# Recognition of a Nucleotidyltransferase Domain by a Helical Minibinder

The target is a polymerase beta nucleotidyltransferase domain-containing protein from Candidatus Yanofskybacteria; the sequence shown may be one domain of it.

Target sequence: MVEQDIQKITDTIIEKFKPERIMLFGSRAWGSPNKDSDIDLFIVKDDRKKNTREMAIDLERILSDRDIPLDILVYKPEQITKRLAVNDQFIAKIWRDGKILYERQ

Starting binder, a 91-residue minibinder: MSEEEKLFKTYFGQDLEHYKRGIMDVEDFFNEFTNIYKAYKSGLSEEVKKMAEIIEAVFEAIEKTKDEELKKTLERVLIEKAEQLLDELNA

Predicted structure:
């Protein structure tokens, strides 16, 4: 049910956005979710043309026809590397405790 | 204060410190502020949300400004507004 919706969303993102990694965070990854809890996605994409705000808009457009509340966060790989190097607590929590839904080989 | 506000305070406070020290540039600060706000917005008071949205407007103005003197002024305003938000979270 919710797992099926997460899988469908993940497959759509892989197909249409082609990210490097998709992680689940928040209550559905390390908390006590209910049916109304958001699906919190942390998405890593290396893109030479678009900044992360432009990429977030693209993702919201790709995913606009769903009934489930989503929070979509977008980062580039180099941003994550920089933030981890300085012990960014937000990024470190997600990177450590988040659930990997997809990682490009 | 809610758990969400405590986490927002922690993450935003660290980001502001990193920005003030030159560890994080304004574009990276804008991206991460937007993301932590999205993540915790539902748990923030109305006053904190109003202040966060003012900060987003200042970020947008910085991004659009081509005048370097005006940009420097806006970055000072950004720090002032960010510190006011932290003061609100510490109240």
């Amino acid at each position: 049910m919710v797992e099926q919706d997460i899988q469908k969303i993940t497959d759509t993102i892989i197909e249409k956005f082609k990210p490097e990694r998709i992680m689940l965070f928040g209550s559905r990854a390390w908390g006590s979710p209910n049916k109304d809890s958001d699906i919190d996605l942390f998405i890593v994409k290396d893109d030479r043309k678009k900044n992360t705000r432009e990429m977030a808009i693209d993702l919201e457009r790709i995913l606009s026809d769903r009934d489930i509340p989503l929070d979509i966060l977008v980062y580039k790989p180099e941003q994550i590397t920089k933030r981890l190097a300085v012990n960014d607590q937000f990024i470190a929590k997600i990177w450590r405790d988040g659930k990997i839904l997809y990682e490009r080989q | 204060m809610s758990e969400e506000e405590k986490l927002f305070k922690t993450y935003f406070g660290q980001d502001l410190e990193h920005y003030k020290r030159g560890i994080m540039d304004v574009e990276d600060f804008f991206n991460e502020f937007t993301n932590i706000y999205k993540a915790y917005k539902s748990g923030l008071s109305e006053e904190v949300k109003k202040m966060a949205e003012i900060i987003e407007a200042v970020f947008e103005a910085i991004e659009k400004t081509k005048d370097e003197e005006l940009k420097k002024t806006l970055e000072r305003v950004l720090i002032e507004k960010a510190e006011q938000l932290l003061d609100e979270l510490n109240a």

The structures here are models, and each outcome is a computed estimate of how binding changes, not a laboratory measurement.

The target's site combines three kinds of surface. Its strand residues Asp71 to Tyr75 offer backbone as well as side chains. Lys82 and Arg83, on a helix, supply positive charge, with Arg53 adding more nearby. Around them lie the greasy side chains of Phe25, Val86 and Phe90, and the loop residues Asn87 and Asp88.

The binder meets this site mainly with its first two helices and the loop between them. On helix 1, Tyr11 packs against the target's Gln89 and Phe90, Gln14 hydrogen-bonds to the backbone of Asn87 and Gln89, and His18 reaches Arg83 and Val86. In the loop, Ile23 lies on Val86 and Met24 on Arg83. On helix 2, Asn31 bonds to Thr52, Glu32 forms a salt bridge with Arg83, Asn35 packs on Leu73 and Tyr75, and Ile36, Ala39 and Tyr40 gather around Phe90. Glu63, on helix 3, pairs with Arg53. This starting design is the first baseline.

## 1. p.Tyr11Phe, p.Gln14Glu and p.Asn31Ser

This variant changes two helix 1 residues and one on helix 2. It is a far poorer predicted binder, and the baseline stands. In the baseline, Tyr11 packs on the target's Gln89 and Phe90, Gln14 bonds to the backbone of Asn87 and Gln89, and Asn31 bonds to Thr52. The model finds no reliable placement for the variant, so its new contacts cannot be read. One plausible contributor is the negative charge that Glu14 brings close to the target's Asp88, but the three changes are not separated.

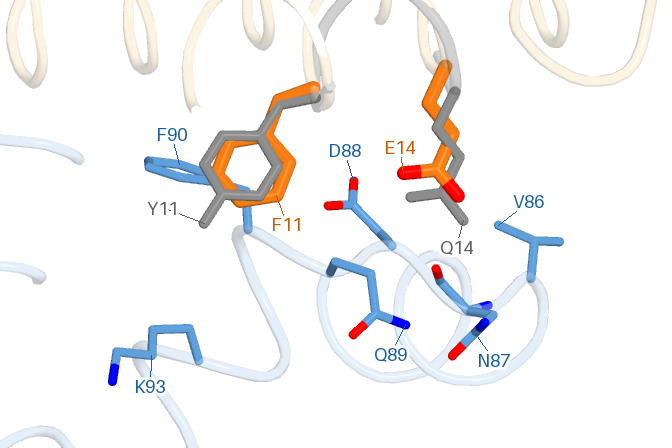
Close-up of p.Tyr11Phe and p.Gln14Glu near target residues Asn87, Asp88, Gln89 and Phe90, with the old side chains in gray, the new ones in orange and the target in blue. Throughout, dashed lines are the polar contacts of just the one model drawn; some don't hold up in repeat predictions, and the text doesn't count them.

## 2. p.Glu32Arg, p.Thr34Ser and p.Ile36Leu

With these three helix 2 changes, predicted affinity falls sharply, and the baseline is kept. Glu32 pairs with the target's Arg83 and also touches Phe90, although Asp88 is an unfavorable negative neighbor. Ile36 packs on Phe90, while Thr34 has no steady contact with the target. Arg32 would replace attraction to Arg83 with repulsion between like charges, a likely source of trouble. The binder is not placed dependably here, so the share due to each change remains unknown.

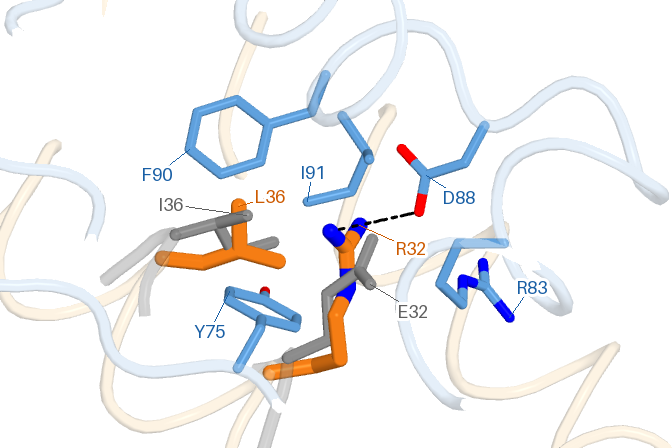
Close-up of p.Glu32Arg and p.Ile36Leu near target residues Arg83, Asp88 and Phe90.

## 3. p.Tyr11Met, p.Gln14Glu and p.Phe30Gln

The combination is predicted to be severely damaging and is not carried forward. Tyr11 and Gln14 hold the target's Asn87 to Phe90 segment in the baseline, and Phe30 packs on Arg53 from helix 2. Met11 gives up an aromatic ring, Glu14 adds a negative charge, and Gln30 swaps a greasy ring for a polar chain. Any of these could weaken the fit, but the variant has no trustworthy pose from which to choose among them.

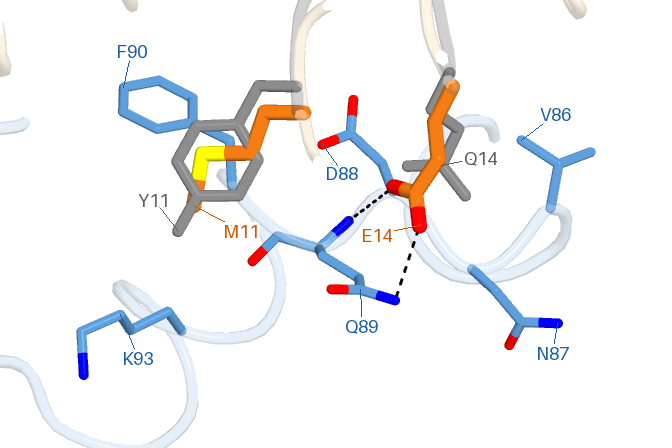
Close-up of p.Gln14Glu and p.Tyr11Met near target residues Asn87, Asp88, Gln89 and Phe90.

## 4. p.Tyr11Leu, p.His18Asp and p.Asn35Ala

This variant is predicted to bind far worse, leaving the baseline unchanged. Tyr11 lies on the target's Gln89 and Phe90, His18 bonds to Arg83 and packs on Val86, and Asn35 rests on Leu73 and Tyr75. All three replacements alter contacting side chains, and Ala35 is too short to offer the same surface as asparagine. That may contribute, but the modelled complex is too uncertain to show which contacts survive.

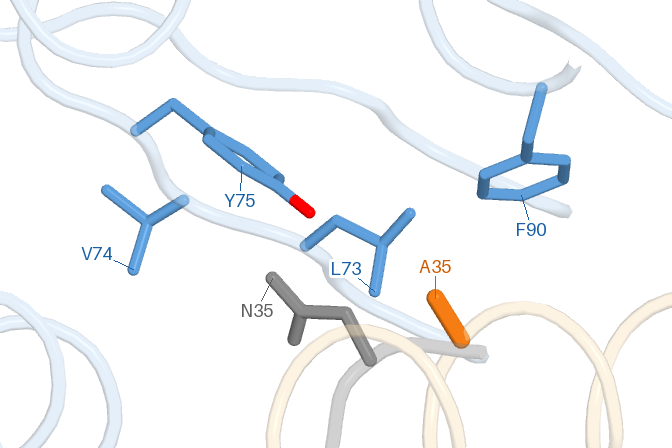
Close-up of p.Asn35Ala near target residues Leu73, Val74, Tyr75 and Phe90.

## 5. p.Asn35Val, p.Ala39Glu and p.Tyr40Phe

Predicted affinity drops by a large margin, so the baseline remains in place. This time the contacts can be read, and they belong to a different pose. Residue 35 leaves the target's Leu73 and Tyr75, and Val35 packs instead on Arg83, Val86 and Asp88. Ala39 had packed on Phe25 and Phe90; Glu39 makes only a faint contact with Arg83. Phe40 loses the contact that Tyr40 made with Phe90. A charged side chain suits the greasy surroundings of position 39 poorly, which may help explain the shift, though the other two changes are also candidates.

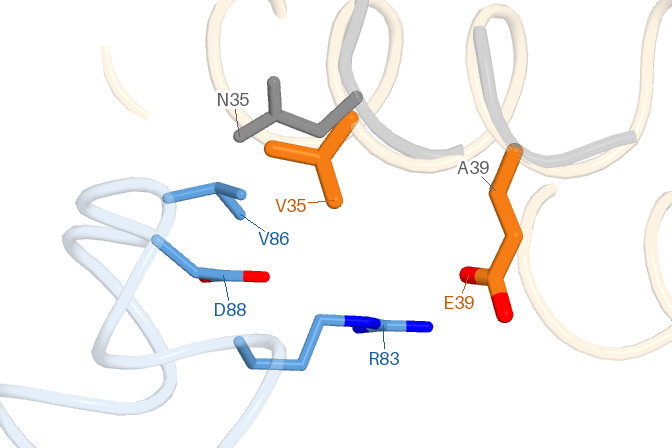
Close-up of p.Asn35Val and p.Ala39Glu near target residues Arg83, Val86 and Asp88, with the old binder laid onto the new pose.

## 6. p.Gln14Asn and p.Met24Phe

Together these changes give a far poorer predicted binder, and neither enters the baseline. Asn14 has no steady contact with the target, whereas Gln14 bonds to the backbone of Asn87 and Gln89. In the loop, Phe24 keeps the packing on Arg83 and adds Lys82. Elsewhere, the backbone of Asp28 gains a hydrogen bond to Arg83 and Glu32 packs on that residue, but His18 loses its bond to Arg83 and Ile23 loses Val86. The shorter side chain of Asn14 may simply fall short of its old partners.

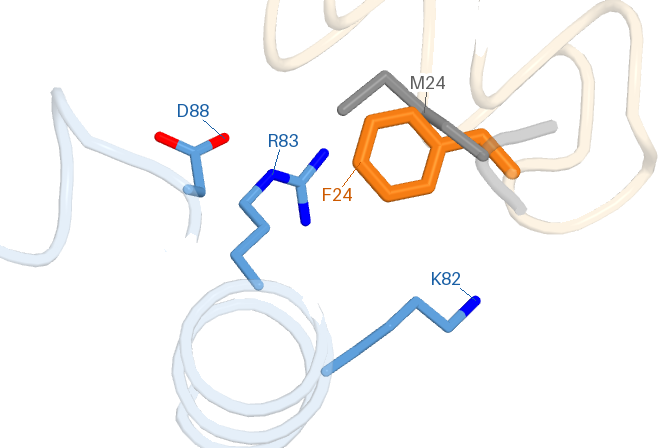
Close-up of p.Met24Phe near target residues Lys82, Arg83 and Asp88.

## 7. p.Asn31Arg and p.Ala39Ser

This pair is predicted to be strongly damaging, and the baseline is retained. Asn31 bonds to and packs on the target's Thr52, while Ala39 packs on Phe25 and Phe90. Arg31 introduces a positive charge in a region that already contains the target's Arg53, so repulsion is a reasonable suspicion. Ser39 is a smaller departure, but it too adds polarity beside greasy residues. With no settled pose, the two effects cannot be told apart.

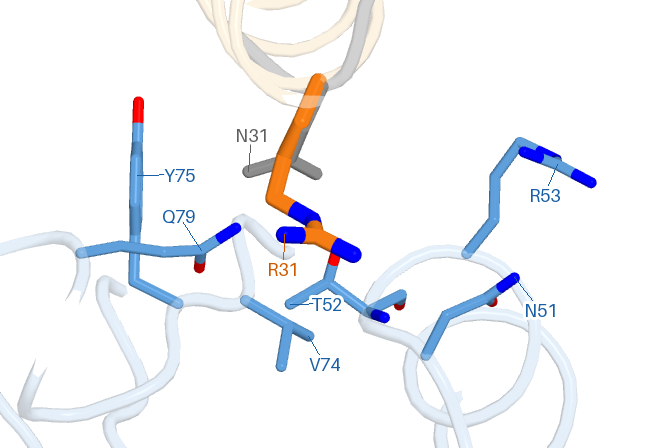
Close-up of p.Asn31Arg near target residues Thr52, Arg53, Val74, Tyr75 and Gln79, with the variant laid onto the earlier design's pose.

## 8. p.Tyr11Leu, p.Gln14Lys and p.Glu32Ala

A large predicted loss follows from this combination, and the baseline does not move. The changes touch the aromatic packing of Tyr11 on the target's Gln89 and Phe90, the bonds from Gln14 to the backbone of Asn87 and Gln89, and the salt bridge from Glu32 to Arg83. Ala32 has no charge with which to answer Arg83, a probable cost. How much Leu11 or Lys14 adds is unclear, since the model offers no dependable arrangement of the complex.

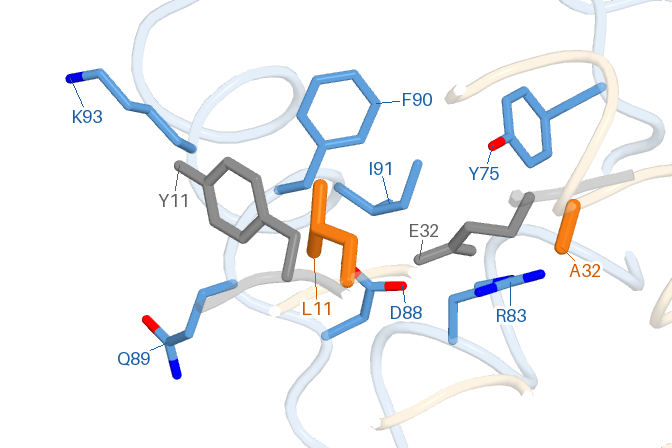
Close-up of p.Tyr11Leu and p.Glu32Ala near target residues Arg83, Asp88, Gln89 and Phe90.

## 9. p.Met24Phe, p.Asn31Gln and p.Gln84Glu

This variant is predicted to bind better, and it becomes the new baseline with all three changes. Phe24 packs on the target's Arg83, as Met24 did. Gln31 exchanges the contacts with Thr52 for bonds to Gln79, Arg83 and the backbone of Val74, along with packing on Tyr75. Residue 84 has no steady contact before or after. Asp28 gains a salt bridge with Arg83, while Asp15 and His18 lose their polar links to it and Phe30 loses its packing on Arg53. The longer, still polar Gln31 probably helps by reaching more partners, though the gain belongs to the set.

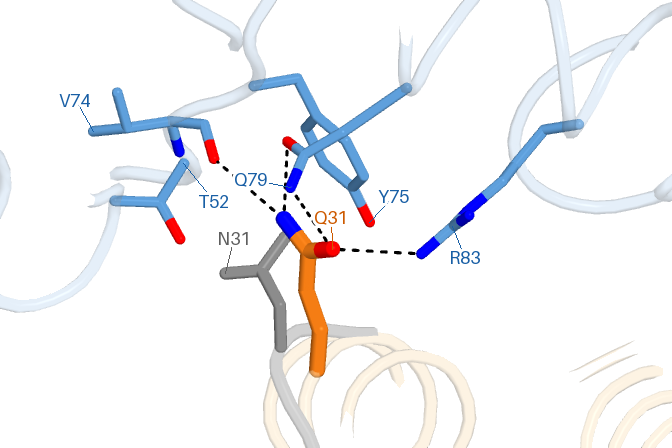
Close-up of p.Asn31Gln near target residues Thr52, Val74, Tyr75, Gln79 and Arg83.

## 10. p.Tyr11Val and p.Asn35Arg

Against the new baseline, this variant is predicted to bind far worse and is set aside. Val11 has no steady contact where Tyr11 packs on the target's Gln89 and Phe90. Asn35, which touches Leu73 and Tyr75 and bonds to the latter, gives way to an arginine that packs on Phe90. The pose shifts, and Gln14 loses its contacts with Asn87, Asp88 and the backbone of Gln89. New contacts from Phe24 to Val86 and from Glu27 to Asn51 and Thr52 do not offset the predicted loss. The bulk and charge of Arg35 may disturb the fit, as may the missing ring at position 11.

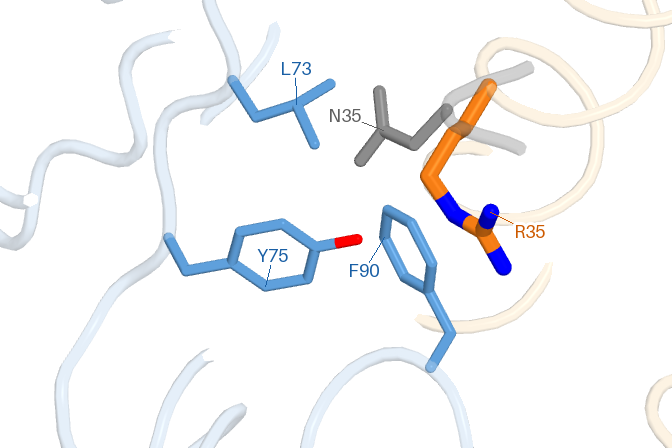
Close-up of p.Asn35Arg near target residues Leu73, Tyr75 and Phe90.

## 11. p.Tyr11Phe and p.Asn35Ser

This pair is predicted to be tolerated, with binding about level with the baseline, which stays as it was. Phe11 packs on the target's Gln89 and Phe90 just as Tyr11 does. Ser35 keeps the hydrogen bond to Tyr75 and the packing on Leu73, and it also touches Phe90. The likely reason is that the essentials persist: an aromatic ring at position 11 and a small polar group at position 35.

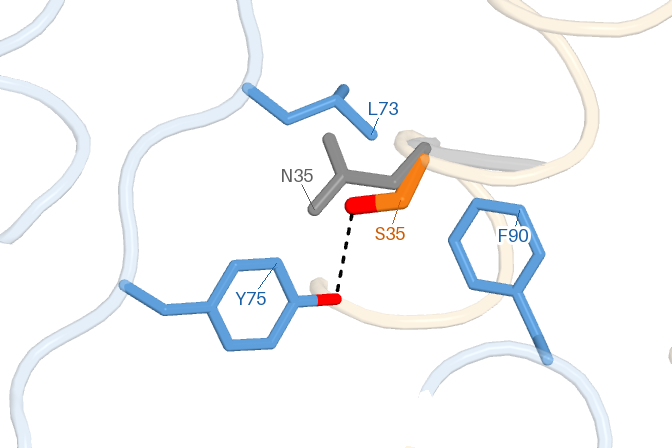
Close-up of p.Asn35Ser near target residues Leu73, Tyr75 and Phe90.

## 12. p.Gln31Leu, p.Lys38Arg and p.Ala39Asp

For these three helix 2 changes, predicted affinity falls steeply, and the baseline is unchanged. Gln31 bonds to the target's Gln79, Arg83 and the backbone of Val74. Lys38 packs on Asp71 and bonds to the backbone of Ile72, and Ala39 packs on Phe90. The side chain of Leu31 cannot form hydrogen bonds, and Asp39 places a charge beside a greasy ring; either may be costly. Lys38Arg preserves charge, but its effect is hidden because the complex is not confidently modelled.

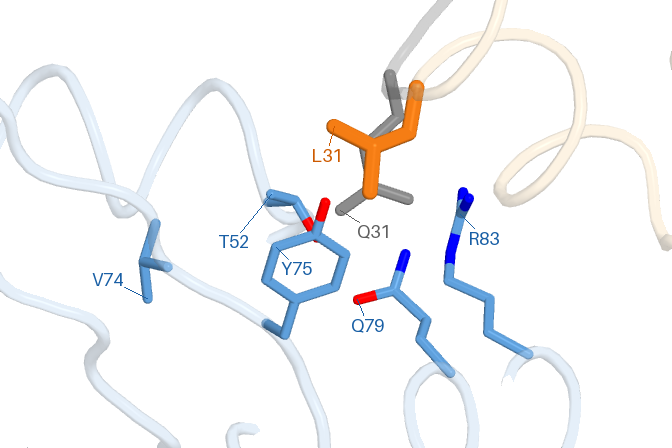
Close-up of p.Gln31Leu near target residues Thr52, Val74, Tyr75, Gln79 and Arg83.

## 13. p.Ile23Leu, p.Phe24Trp and p.Glu63Tyr

The variant is predicted to match the baseline closely, so nothing is carried forward. Ile23 packs on the target's Val86, while Leu23 makes only a glancing contact with Lys82. Trp24 moves from Arg83 to Val86 and Asp88, restoring some cover over the valine. Tyr63 keeps the packing on Arg53 but not the salt bridge, and the binder's Glu60 forms one instead. Lys38 loses its packing on Asp71. These exchanges probably balance, with the replacement salt bridge offsetting the charge lost at position 63.

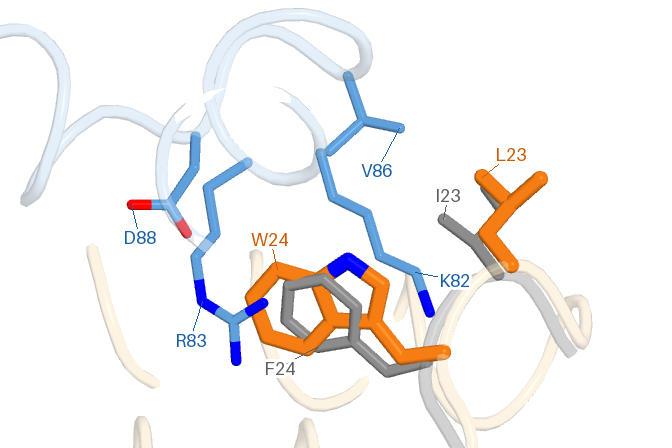
Close-up of p.Phe24Trp and p.Ile23Leu near target residues Lys82, Arg83, Val86 and Asp88.

## 14. p.Asn35Thr and p.Ile36Phe

A far poorer predicted binder results, and the baseline holds. Asn35 packs on the target's Leu73 and Tyr75 and bonds to Tyr75; its neighbor Ile36 packs on Phe90. Threonine is still polar, so a loss of hydrogen-bonding ability does not readily account for the result. Phe36 is bulkier than isoleucine and may crowd its surroundings, but this is only a possibility. No firm pose is available to test it.

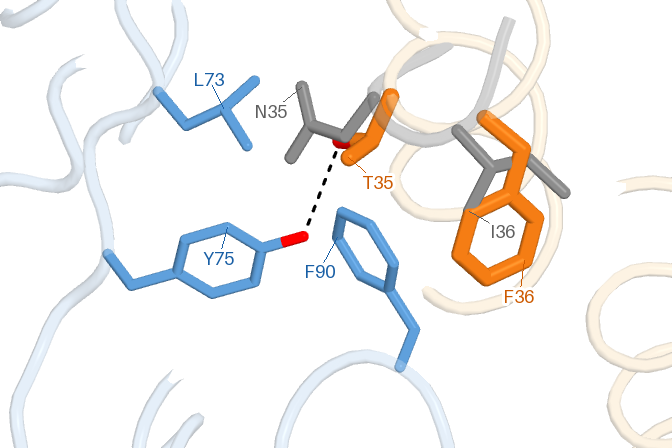
Close-up of p.Asn35Thr and p.Ile36Phe near target residues Leu73, Tyr75 and Phe90.

## 15. p.Asp28Ile, p.Glu32Asp and p.Tyr40His

This set is predicted to be highly damaging, and the baseline is kept. Asp28 forms salt bridges with the target's Lys82 and Arg83. Glu32 also pairs with Arg83 and bonds to Tyr75, while Tyr40 packs on Phe90. Asp32 retains a negative charge, but Ile28 removes one opposite two positive residues, which makes it a natural suspect. His40 could also matter. The variant's uncertain placement prevents a firmer assignment.

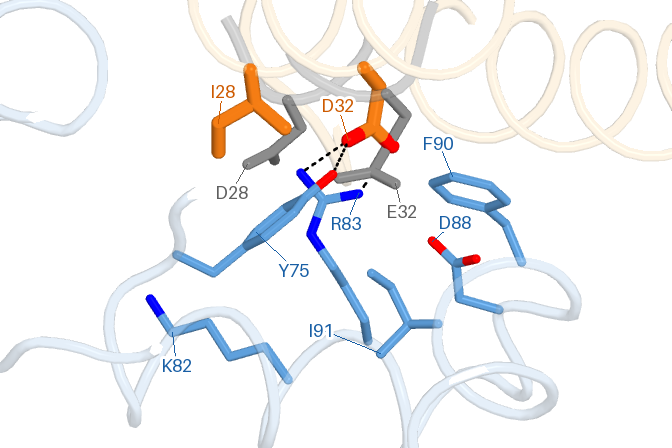
Close-up of p.Glu32Asp and p.Asp28Ile near target residues Tyr75, Lys82, Arg83 and Asp88.

## 16. p.Glu32Asp and p.Ala39Val

Here there is a predicted gain, and both changes pass into the new baseline. Asp32 keeps the salt bridge with the target's Arg83 and the bond to Tyr75, though the negative Asp88 is still close. Val39 packs on Phe25 and Leu73, where Ala39 had touched Phe90. Phe24 adds packing on Val86, and Gln31 gains a bond to Thr52 while losing the one to Arg83. Asp28 and Lys38 each give up some packing. Valine's larger greasy surface plausibly helps at position 39, but the two changes are not tested apart.

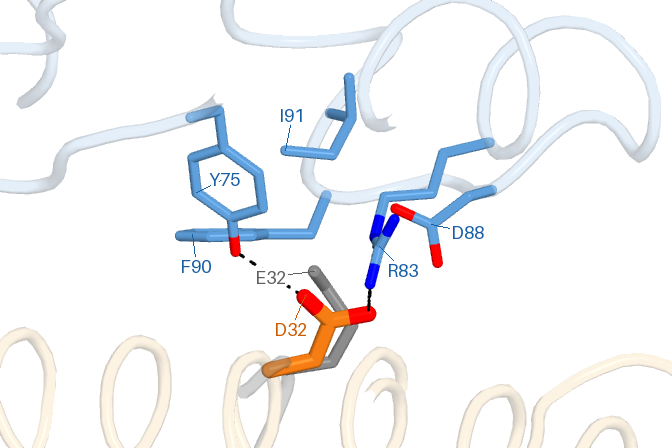
Close-up of p.Glu32Asp near target residues Tyr75, Arg83, Asp88 and Phe90.

## 17. p.Thr10Glu and p.His18Asn

These helix 1 changes are predicted to be neutral overall, and the baseline is not replaced. Glu10 packs on the target's Gln89, which Thr10 scarcely reaches. In the other direction, Asn18 has only a marginal contact with Val86, where His18 packs more fully. A modest gain at one position may cancel a modest loss at the other.

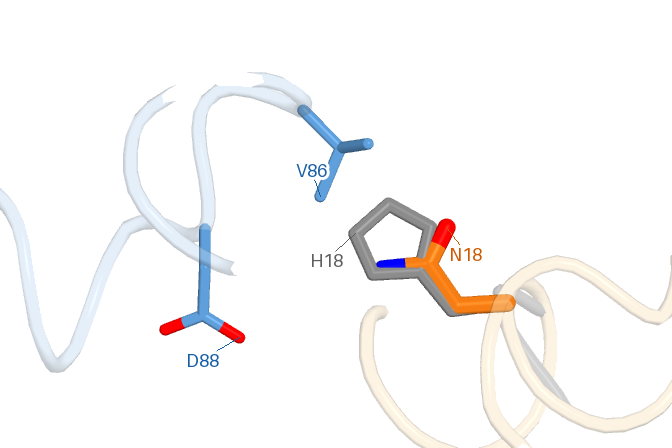
Close-up of p.His18Asn near target residues Val86 and Asp88.

## 18. p.Tyr11Phe, p.Ile23Lys and p.Phe30Met

Predicted binding is essentially unchanged, and the baseline stays. Phe11 again keeps the packing on the target's Gln89 and Phe90. Lys23 still packs on Val86, presumably through the greasy part of its long side chain. Phe30 makes only a slight contact with Arg53 in this baseline, and Met30 makes no steady one, so little is lost there. The binder's Asp15 also no longer sits close to the like-charged Asp88.

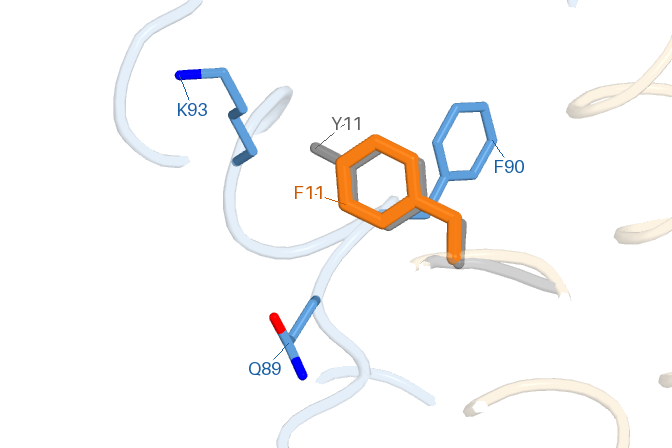
Close-up of p.Tyr11Phe near target residues Gln89, Phe90 and Lys93.

## 19. p.Ile23Ala and p.Asp28Lys

The last variant is predicted to bind far worse, and the baseline is retained. Ala23 loses the packing of Ile23 on the target's Val86. Asp28 has salt bridges with Lys82 and Arg83, whereas Lys28 sits near Lys82 with the same charge. Gln31 gains a bond to Arg83 but loses the one to the backbone of Val74. Charge repulsion at position 28 is the likeliest cause, although the loss at position 23 may add to it.

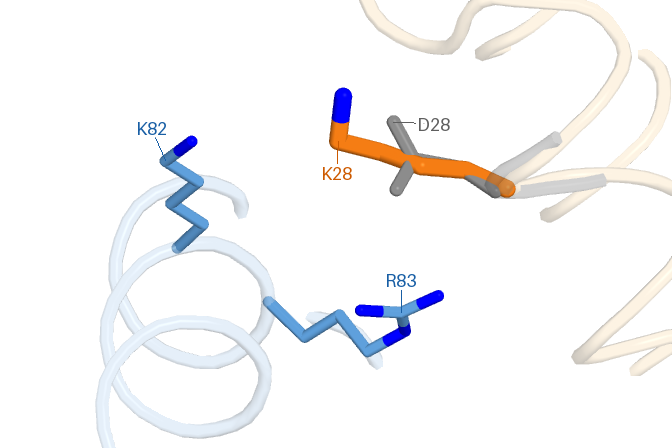
Close-up of p.Asp28Lys near target residues Lys82 and Arg83.

## The final design

The best design by prediction is the one from variant 16. It differs from the start by p.Met24Phe, p.Asn31Gln, p.Glu32Asp, p.Ala39Val and p.Gln84Glu, and its predicted binding is far better than that of the starting design.

Final binder sequence: MSEEEKLFKTYFGQDLEHYKRGIFDVEDFFQDFTNIYKVYKSGLSEEVKKMAEIIEAVFEAIEKTKDEELKKTLERVLIEKAEELLDELNA

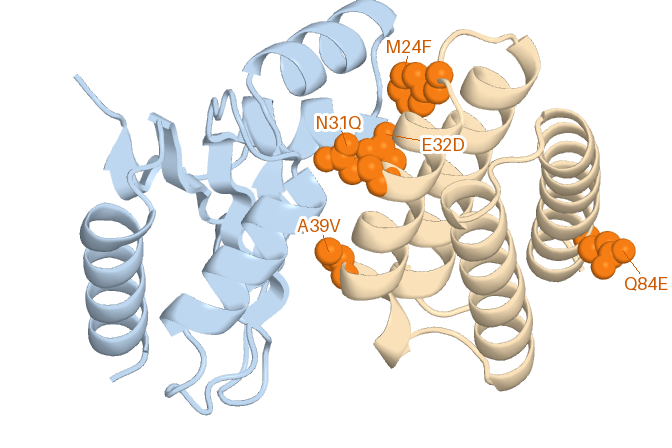
The whole final complex, with the target in pale blue, the binder in pale orange and the side chains that differ from the start as orange spheres.

## What this target wants from a binder

The predictions favor negative charge facing the target's Lys82 and Arg83. Asp28 and Asp32 provide it in the final design. Every variant that removes or reverses either charge is predicted to be far worse, though always alongside other changes. At position 32, both glutamate and aspartate appear in workable designs.

Next to this charged patch, position 31 favors a polar side chain long enough to reach several partners. Glutamine does this in the final design, touching Thr52, Val74, Tyr75 and Gln79. Serine, arginine and leucine all occur in variants that fare badly, but never alone.

Position 11 favors an aromatic ring against Gln89 and Phe90. Phenylalanine stands in for tyrosine in two tolerated variants, while methionine, leucine and valine appear only in damaging ones. Nearby, Gln14 is worth keeping for its bonds to the backbone of Asn87 and Gln89; glutamate, asparagine and lysine all accompany large predicted losses, without being isolated.

Position 35 favors a small polar side chain that bonds to Tyr75. Asparagine and serine serve, but the poor result with threonine shows that polarity alone may not be enough. Position 39 favors a compact greasy residue: valine belongs to an improved design, whereas the variants with serine, aspartate or glutamate do poorly.

The loop is more forgiving. Phenylalanine and tryptophan both work at position 24, and position 23 accepts leucine or lysine in tolerated variants. Positions 18, 30 and 63 also allow some substitutions. Ile36, Lys38 and Tyr40 make useful-looking contacts, but their replacements were tried only in damaging combinations, so the prudent course is to leave them alone.

Above all, the predictions advise against placing positive charge opposite Lys82 and Arg83, charge in the greasy pocket around position 39, or a non-aromatic residue at position 11.